# Reading a Helical Minibinder Against a Cytidine Deaminase

The target is a cytidine deaminase from the Patescibacteria group, an enzyme family that converts cytidine to uridine; the sequence used may be one domain of it. Every structure and outcome here was computed, and no binding was measured.

Target sequence: MGQERLLKLLSAAVDVRQNAYAPYSNYKVGAAILTEKGKIYTGANNEFATYSETGHAEGNAIAKAISEGEAQDKRTFIKAIAVVHEGAAASGPCGRCRQCIAEHADNALIVVATPKSEITMVTSLVSLFPYAFTPRDLGIK

The binder is a 68-residue minibinder.

Starting design: DELDRFLRGFMRRLERIERRYVREIRRIRREGAPRLSPEERRRYERRAERRFRRQLRSKIRELEDFLQ

The predicted pose of the binder on its target:
């Protein structure tokens, strides 16, 4: 059932967010990725006193999938990602996280939601990673 | 399968909305800049952004309906 997999993805991101280690900012983020094979991997952000070493939930979810061998058959294994945080901002993954997702996806659905599972943003990897390198490639035609 | 079909159509429609927004912003900045005051340009950009956000909210509802 297609809707069940997306519901499980969102629920997994909500659940893992509770495990975030964010004592300095109190900003907890959970992320879940759905692979092309239907598997779900999760990650929560982890902060350090030095700030610069903070692990992002999205990257931690991807790292989990890598550690479980998902990149061994095909580099592009990500079908969708859910990111859960309290902010009402329409911001998706940060630039570094976008790059991490792009390494393992040709395209991917990206959903941002609140801890109450209220969707605040929906986009695609291709849209988040616009042809910013050459704006002409976006068809100013 | 059902998810794959939904995602292909949904993401294609979403991307079309985003591409139209980007094209509109670029037109305002490139084609209108010599003739528009900074205030007029900001007003046109805000109008384009409001249209884009309305369309995006519609797509969020479409996704929520799929998830029911």
């Amino acid at each position: 059932m297609g809707q069940e997999r997306l519901l499980k993805l969102l629920s997994a991101a909500v659940d893992v967010r509770q495990n975030a280690y964010a004592p300095y900012s109190n900003y907890k983020v959970g992320a879940a990725i759905l692979t092309e094979k239907g598997k779900i991997y999760t990650g929560a952000n982890n902060e350090f006193a030095t700030y610069s070493e903070t692990g992002h939930a999205e990257g931690n979810a991807i790292a989990k999938a890598i550690s479980e061998g998902e990149a061994q058959d095909k580099r592009t294994f990500i079908k969708a990602i859910a990111v859960v945080h309290e902010g009402a901002a329409a911001s998706g993954p940060c630039g570094r996280c976008r790059q991490c997702i792009a390494e393992h996806a040709d395209n991917a659905l990206i959903v941002v939601a609140t801890p109450k599972s209220e969707i605040t943003m929906v986009t695609s990897l291709v849209s988040l990673f616009p042809y910013a390198f050459t704006p002409r490639d976006l068809g100013i035609k | 399968d059902e998810l794959d079909r939904f995602l292909r159509g949904f993401m294609r429609r979403l991307e079309r909305i985003e591409r139209r927004y980007v094209r509109e912003i670029r037109r305002i900045r490139r084609e209108g800049a010599p003739r528009l005051s900074p205030e007029e340009r900001r007003r046109y950009e805000r109008r384009a952004e409001r249209r884009f956000r309305r369309q995006l909210r519609s797509k969020i509802r479409e996704l929520e309906d799929f998830l029911q």

In the model, two binder helices lay against the target. On helix 1, Leu3, Leu7, Phe10, Met11 and Leu14 covered a largely greasy strip that included target Leu6, Leu109 and Val122. Glu15 and Glu18 hydrogen-bonded to target Asn107, Thr123, Ser124 and Ser127, and Asp4 formed a salt bridge with target Lys79. On helix 2, Leu56, Ile60 and Leu63 met the strand around target Ile119 and Val122, while Phe66 and Leu67 reached the target's first helix.

Each design below changed the best design so far, and a change was kept only if the result was predicted to be better.

## R26Y/I60Y

With R26Y/I60Y included, the binder was predicted to underperform the best design so far by a wide margin, so neither mutation was kept. Arg26, on helix 1, had packed against target Ile140; Ile60, on helix 2, had packed against target Ile119, Met121 and Val122. With both tyrosines, the model found no placement it could trust. The rigid ring at 60 may have been too bulky for the strand, but the pair was not separated.

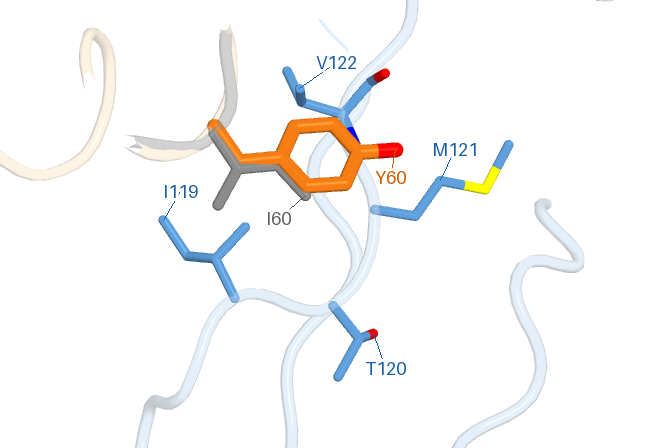
I60Y laid onto the earlier design's pose, near target Ile119, Thr120, Met121 and Val122; old side chain gray, new one orange, target residues blue. Dashes in these pictures mark polar contacts in a single prediction; the text counts only contacts that most of the models share.

## R23L/L63P

Under R23L/L63P, the interface was predicted to become far weaker, and the best design so far stood. Arg23, on helix 1, had no steady contact with the target, whereas Leu63, on helix 2, had packed against target Ile119. No reliable pose emerged for the double mutant. Proline tends to disrupt helices, which makes L63P a plausible cause, though not a proven one.

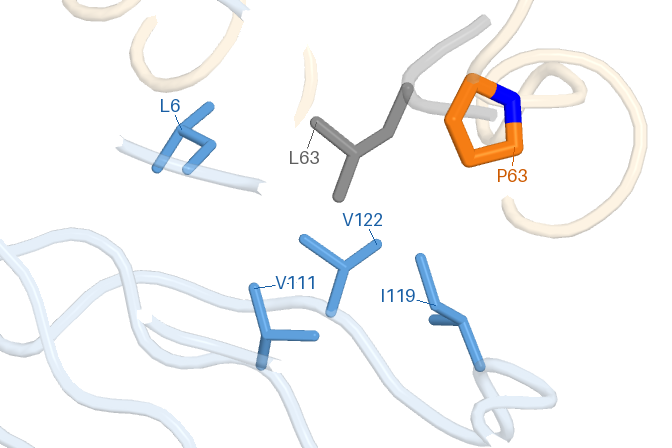
L63P laid onto the earlier design's pose, with target Leu6, Val111, Ile119 and Val122.

## E2L/E15W

Against the target, the E2L/E15W design was predicted to perform about on par with the best design so far, which was retained. Near the start of helix 1, Glu2 had hydrogen-bonded to the backbone of target Gly2; Leu2 only grazed Met1 and Gly2. Farther along, Glu15 had hydrogen-bonded to target Asn107 and Ser124, while Trp15 made only slight contact with Val126. The contacts do not explain why these losses cost so little.

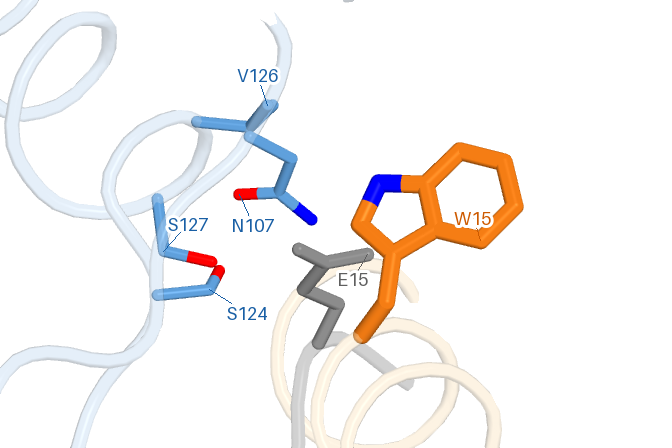
E15W, with target Asn107, Ser124, Val126 and Ser127.

## F66Y

Carrying F66Y, the binder was predicted to attach more firmly, and it became the best design so far. Phe66, near the end of helix 2, had packed against target Gly2, Gln3 and Leu6. Tyr66 kept all three contacts and added a hydrogen bond to the backbone of Gln3. The likely benefit is that tyrosine keeps the aromatic ring while its hydroxyl satisfies a polar group. Elsewhere, the binder's Met11 also gained contact with target Asn107.

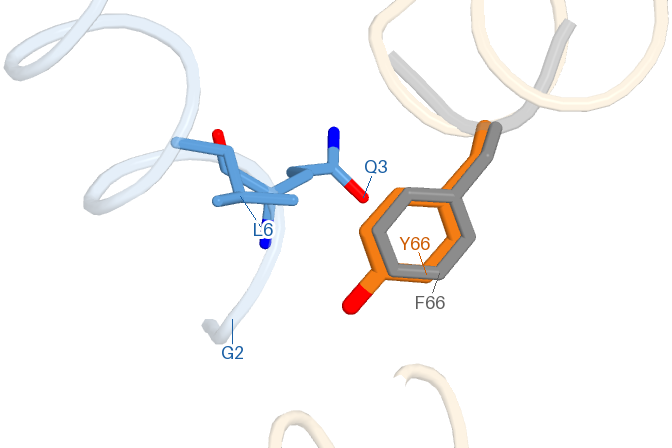
F66Y, with target Gly2, Gln3 and Leu6.

## P34R/R47A

With P34R/R47A included, the binder was predicted to track the best design so far closely, so the mutations were not carried forward. Pro34, in helix 1, and Arg47, in helix 2, had no steady target contact, and neither did their replacements. That fits the flat result. The hydrogen bond from Tyr66 to the backbone of target Gln3 did disappear from this model, a loss the contacts at the mutated positions do not explain.

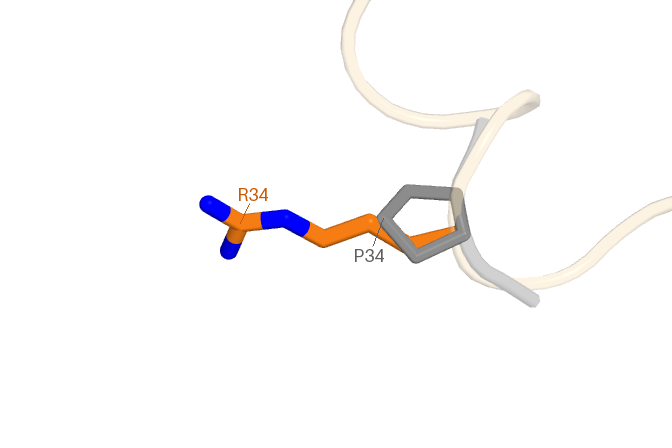
P34R; no target residue is close enough to be drawn.

## E15G/R19Y

Under E15G/R19Y, the interface was predicted to become stronger, and this became the best design so far. Glu15 had hydrogen-bonded to target Asn107 and Ser124; Gly15 only brushed Ser124 and Val126. One turn along helix 1, Arg19 had lacked steady contact, and Tyr19 lightly touched Val126. The binder's Glu18 gained hydrogen bonds to both the side chain and backbone of Ser124, along with packing on Thr123, while Phe10 lost Val122 and Met11 lost Asn107. Removing one acid may have let its neighbor use Ser124, but the two mutations' shares are unknown.

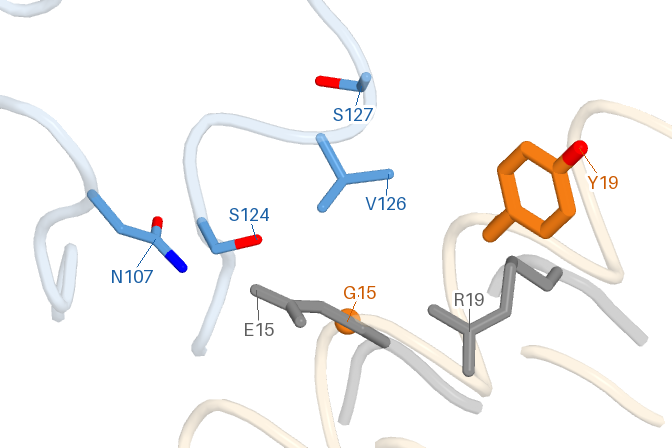
E15G and R19Y, with target Asn107, Ser124, Val126 and Ser127.

## L3H/L14F

Against the target, the L3H/L14F design was predicted to perform far worse than the best design so far, which was kept. Leu3, early in helix 1, had packed against target Gly2, Arg5 and Leu6; His3 instead contacted Lys79 and hydrogen-bonded to its backbone. Leu14 had packed against Val122 and Thr123, but Phe14 kept only Val122. The whole pose changed. Polar histidine may suit the area around Leu6 less well than leucine, though L14F could share the blame.

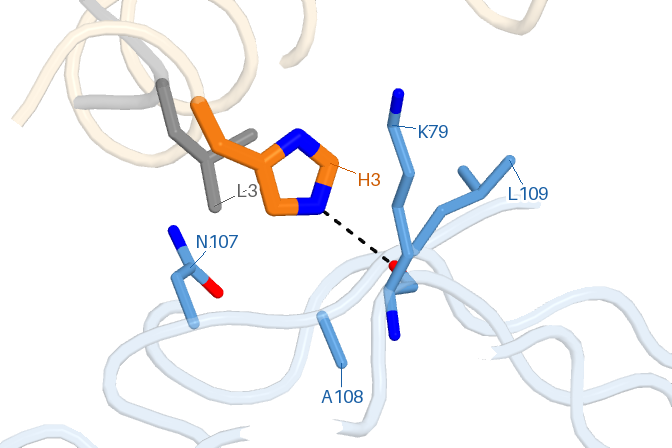
L3H, with the old binder laid onto the new pose, and target Lys79, Asn107, Ala108 and Leu109.

## R27A

Carrying R27A, the binder was predicted to attach with about equal firmness, so the best design so far did not change. Arg27, on helix 1, had no steady contact with the target, and Ala27 had none either. With no interface role to lose, the shorter, uncharged side chain plausibly made little difference.

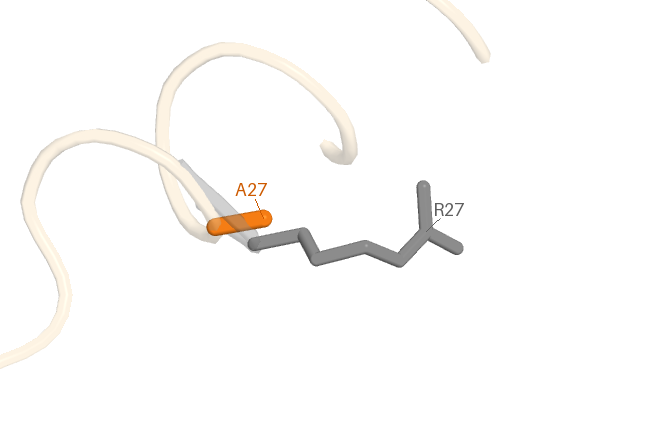
R27A; no target residue is close enough to be drawn.

## M11F/R26M

With M11F/R26M included, the binder was predicted to fall far behind the best design so far, and both mutations were dropped. Met11, on helix 1, had packed against target Ala108, Leu109 and Ser124; Phe11 held these and added Asn107. Arg26 had only skimmed Pro130, and Met26 lost even that. The pose shifted: Leu3 gained Lys79 and Phe10 gained Val122, but Glu18 lost its hydrogen bonds to Ser124 and its packing on Thr123. The bulkier ring at 11 may have displaced the helix, although R26M came with it.

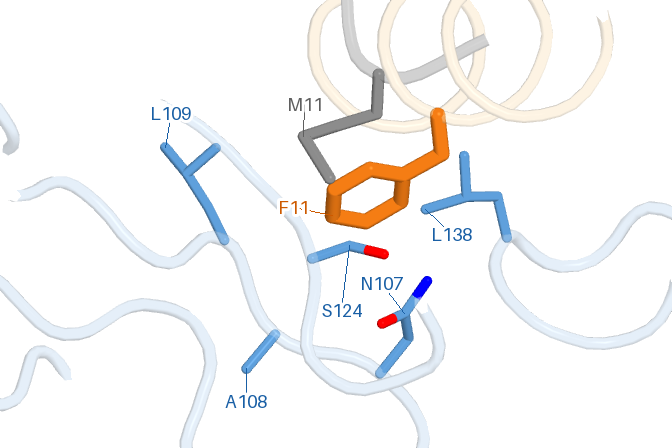
M11F, with target Asn107, Ala108, Leu109, Ser124 and Leu138.

## D1H/V22I

Under D1H/V22I, the interface was predicted to become neither clearly stronger nor weaker, and the best design so far remained. Asp1, in the leading loop, had formed a salt bridge with target Arg5; His1 had no steady contact. On helix 1, Val22 had packed against Pro130, while Ile22 also reached Val126 and Ser127. Leu3 lost its contact with Arg5. The contacts do not show why the outcome stayed level.

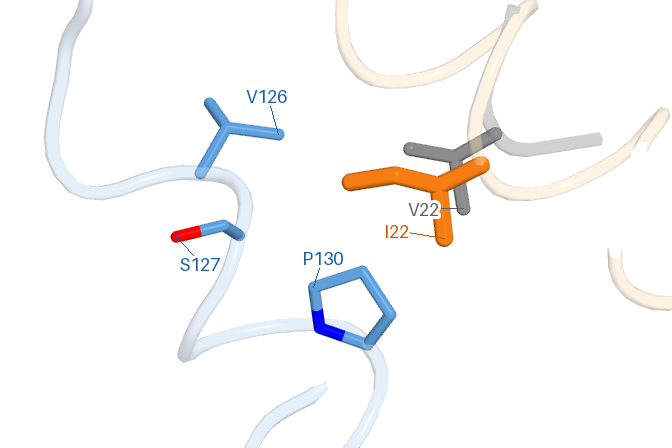
V22I, with target Val126, Ser127 and Pro130.

## E2R/E64Q

Against the target, the E2R/E64Q design was predicted to perform worse than the best design so far, which was retained. Glu2 had hydrogen-bonded to the backbone of target Gly2; Arg2 merely grazed Met1 and Gly2. Glu64, on helix 2, and its replacement Gln64 both touched Ile119 only lightly. Leu67 lost Gln3. A positive charge at 2 may be unwelcome in a region that includes target Arg5, but E64Q was not tested apart.

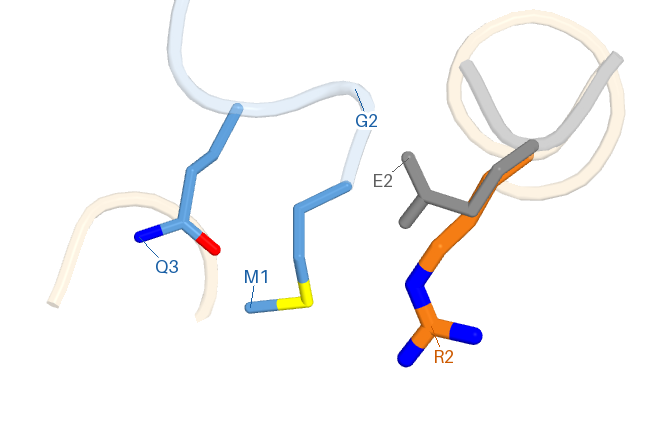
E2R, with target Met1, Gly2 and Gln3.

## L7M/F10K

Carrying L7M/F10K, the binder was predicted to attach far less firmly, so the best design so far was left alone. Both positions lie on helix 1: Leu7 had packed against target Lys79 and Leu109, and Phe10 against Leu109. The double mutant yielded no dependable pose. Replacing an aromatic ring with a charged lysine beside greasy Leu109 is a plausible problem, but L7M may also have contributed.

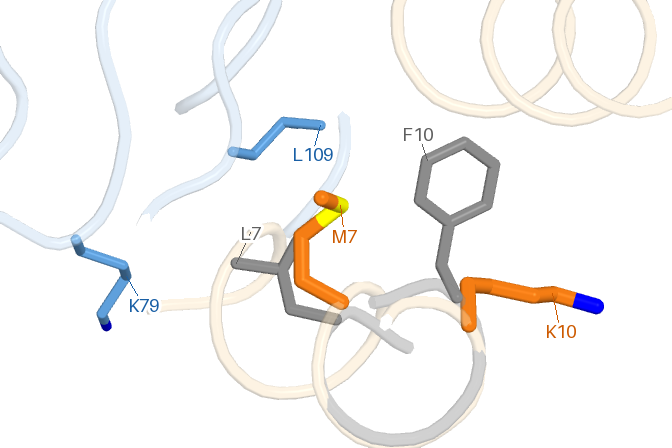
L7M and F10K laid onto the earlier design's pose, with target Lys79 and Leu109.

## R26A/I60K

With R26A/I60K included, the binder was predicted to outbind the best design so far and took its place. Arg26 had just touched target Pro130; Ala26 had no steady contact. Ile60 had packed against Ile119, Thr120, Met121 and Val122, and Lys60 kept all but Met121. Phe10 gained Val122, Arg16 gained Ile140 and Tyr19 gained Leu138, while Met11, Leu14 and Leu63 each lost a contact. Lysine's flexible, greasy stem may suit the strand while its charge stays near water. The pair alone cannot divide the credit.

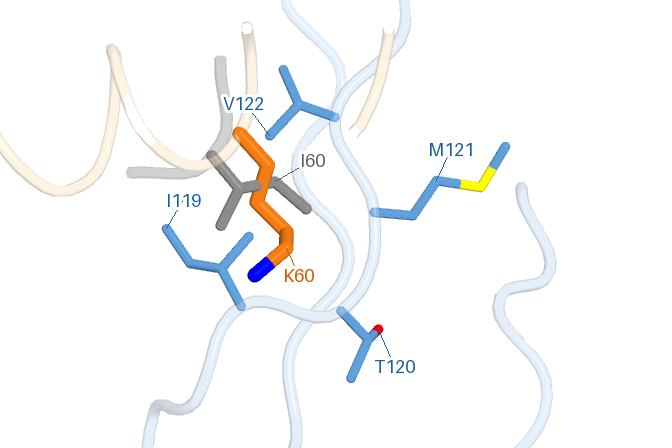
I60K, with target Ile119, Thr120, Met121 and Val122.

## A26R

Under A26R, which restored the original arginine, the interface was predicted to become weaker, so Ala26 stayed in the best design so far. Ala26, on helix 1, had no steady contact, while Arg26 packed against target Tyr131. Yet Tyr19 lost both Leu138 and Ile140. The larger, charged side chain may have disturbed that greasy contact. Because this mutation stood alone, it supports alanine at 26 in this background.

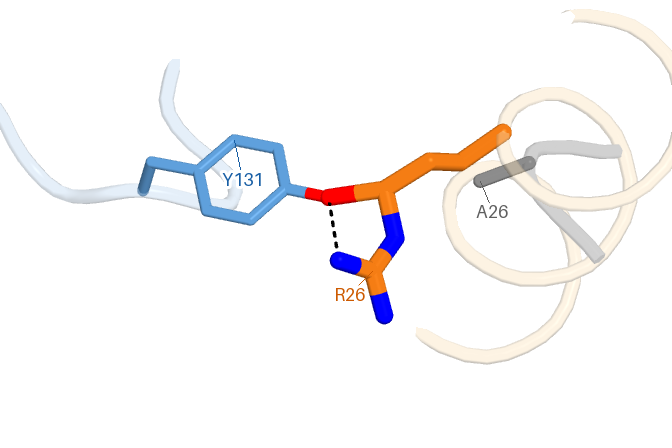
A26R, with target Tyr131.

## Y21F/V22I

Against the target, the Y21F/V22I design was predicted to perform worse than the best design so far, which was kept. Tyr21, on helix 1, had no steady contact, nor did Phe21. Val22 had packed against target Ser127 and Pro130; Ile22 kept Pro130 but exchanged Ser127 for Val126. Arg16 also lost Ile140. Isoleucine's extra bulk may have disturbed the fit, though Y21F was present too.

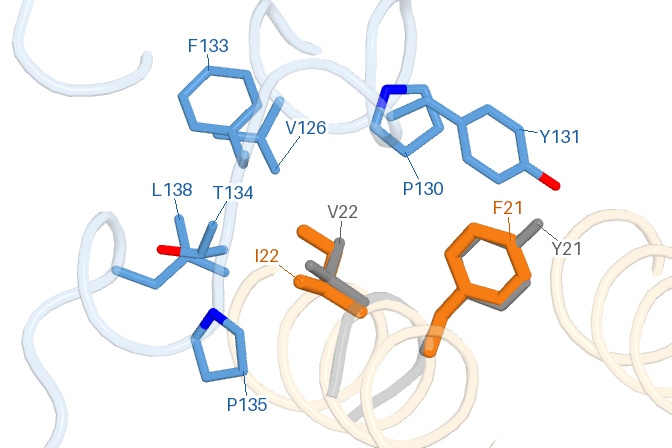
V22I and Y21F, with the old binder laid onto the new pose, and target Val126, Pro130, Tyr131, Phe133, Thr134, Pro135 and Leu138.

## V22I

Carrying V22I alone, the binder was predicted to attach far less firmly, and valine was retained. Val22 had packed against target Ser127 and Pro130; Ile22 met Pro130 and Leu138. Met11 and Glu18 gained contacts with Asn107, and Ile25 gained Tyr131, but Leu14 lost Thr123 and Arg16 lost Ile140. The added bulk may have forced this rearrangement. The contacts do not explain why V22I looked worse alone than with Y21F.

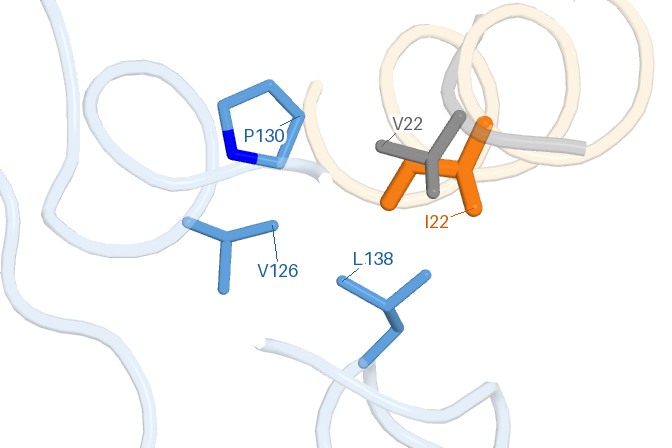
V22I, with the old binder laid onto the new pose, and target Val126, Pro130 and Leu138.

## D4E/Y66F

With D4E/Y66F included, the binder was predicted to underperform the best design so far by a wide margin, so both mutations were rejected. Asp4, on helix 1, had paired with target Lys79 despite nearby, like-charged Glu36, and Glu4 did the same. On helix 2, Phe66 kept Tyr66's packing on Gly2, Gln3 and Leu6 but lost the hydrogen bond to Gln3's backbone. Arg16 and Tyr19 also lost Ile140. Loss of the hydroxyl is a reasonable suspect, though D4E remains entangled with it.

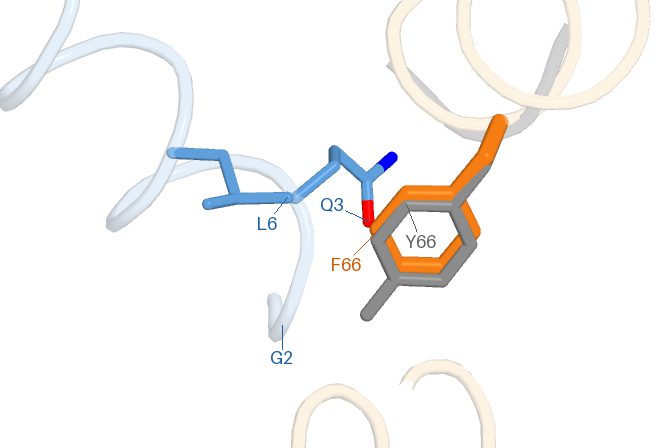
Y66F, with target Gly2, Gln3 and Leu6.

## F10W/Y19Q

Under F10W/Y19Q, the interface was predicted to become far weaker, leaving the best design so far unchanged. Both positions are on helix 1: Phe10 had packed against target Leu109 and Val122, and Tyr19 against Pro135, Leu138 and Ile140. No trustworthy pose was found for the pair. Glutamine lacks the ring that Tyr19 offered this greasy patch, but the larger tryptophan at 10 could equally be responsible.

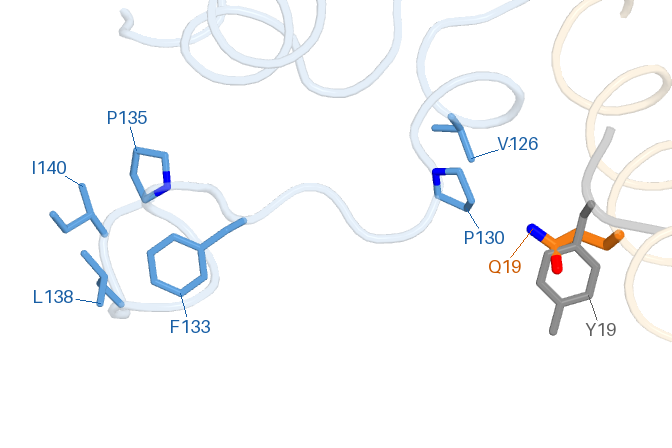
Y19Q, with target Val126, Pro130, Phe133, Pro135, Leu138 and Ile140.

## The best design overall

The best design overall was the one that introduced R26A/I60K. Relative to the start, it carried E15G, R19Y, R26A, I60K and F66Y, and it was predicted to bind far better.

Final design: DELDRFLRGFMRRLGRIEYRYVREIARIRREGAPRLSPEERRRYERRAERRFRRQLRSKKRELEDYLQ

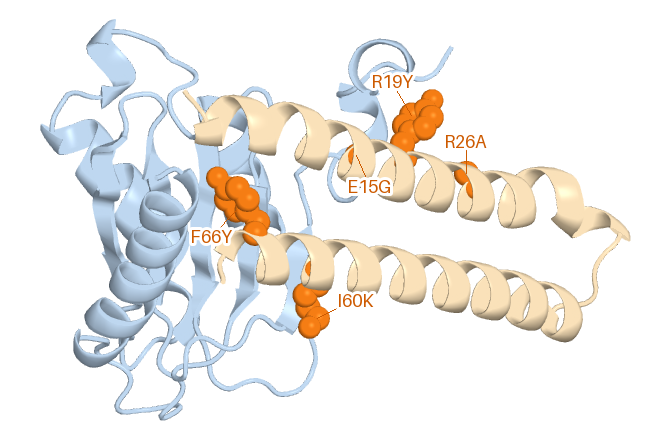
The whole final complex, target pale blue and binder pale orange, with the side chains that differ from the start as orange spheres.

## What this target wants from a binder

The predictions favor a greasy face on helix 1. Leu3, Leu7, Phe10 and Met11 served target Leu6, Lys79, Ala108 and Leu109, and the substitutions tried there came in pairs that fared badly, so caution is wiser than blame. Valine is favored at 22: isoleucine alone did far worse in the final background, though it was neutral beside D1H earlier.

Around that face, polar groups need particular partners. Glu18 suits target Thr123, Ser124 and Ser127, and Asp4 pairs with Lys79. Tyrosine at 66 has the clearest support, combining ring packing with a hydrogen bond to Gln3's backbone. Tyrosine at 19 suits the patch at Pro135, Leu138 and Ile140, although its own contribution was never isolated.

At 26, small alanine is favored over arginine. At 60, lysine appeared in a better design and tyrosine in a much poorer one, each with a partner mutation. The predictions advise against proline within helix 2's contact face, and against added bulk where the helix already fits closely. Positions with no target contact, such as 27, offer little to gain at the interface.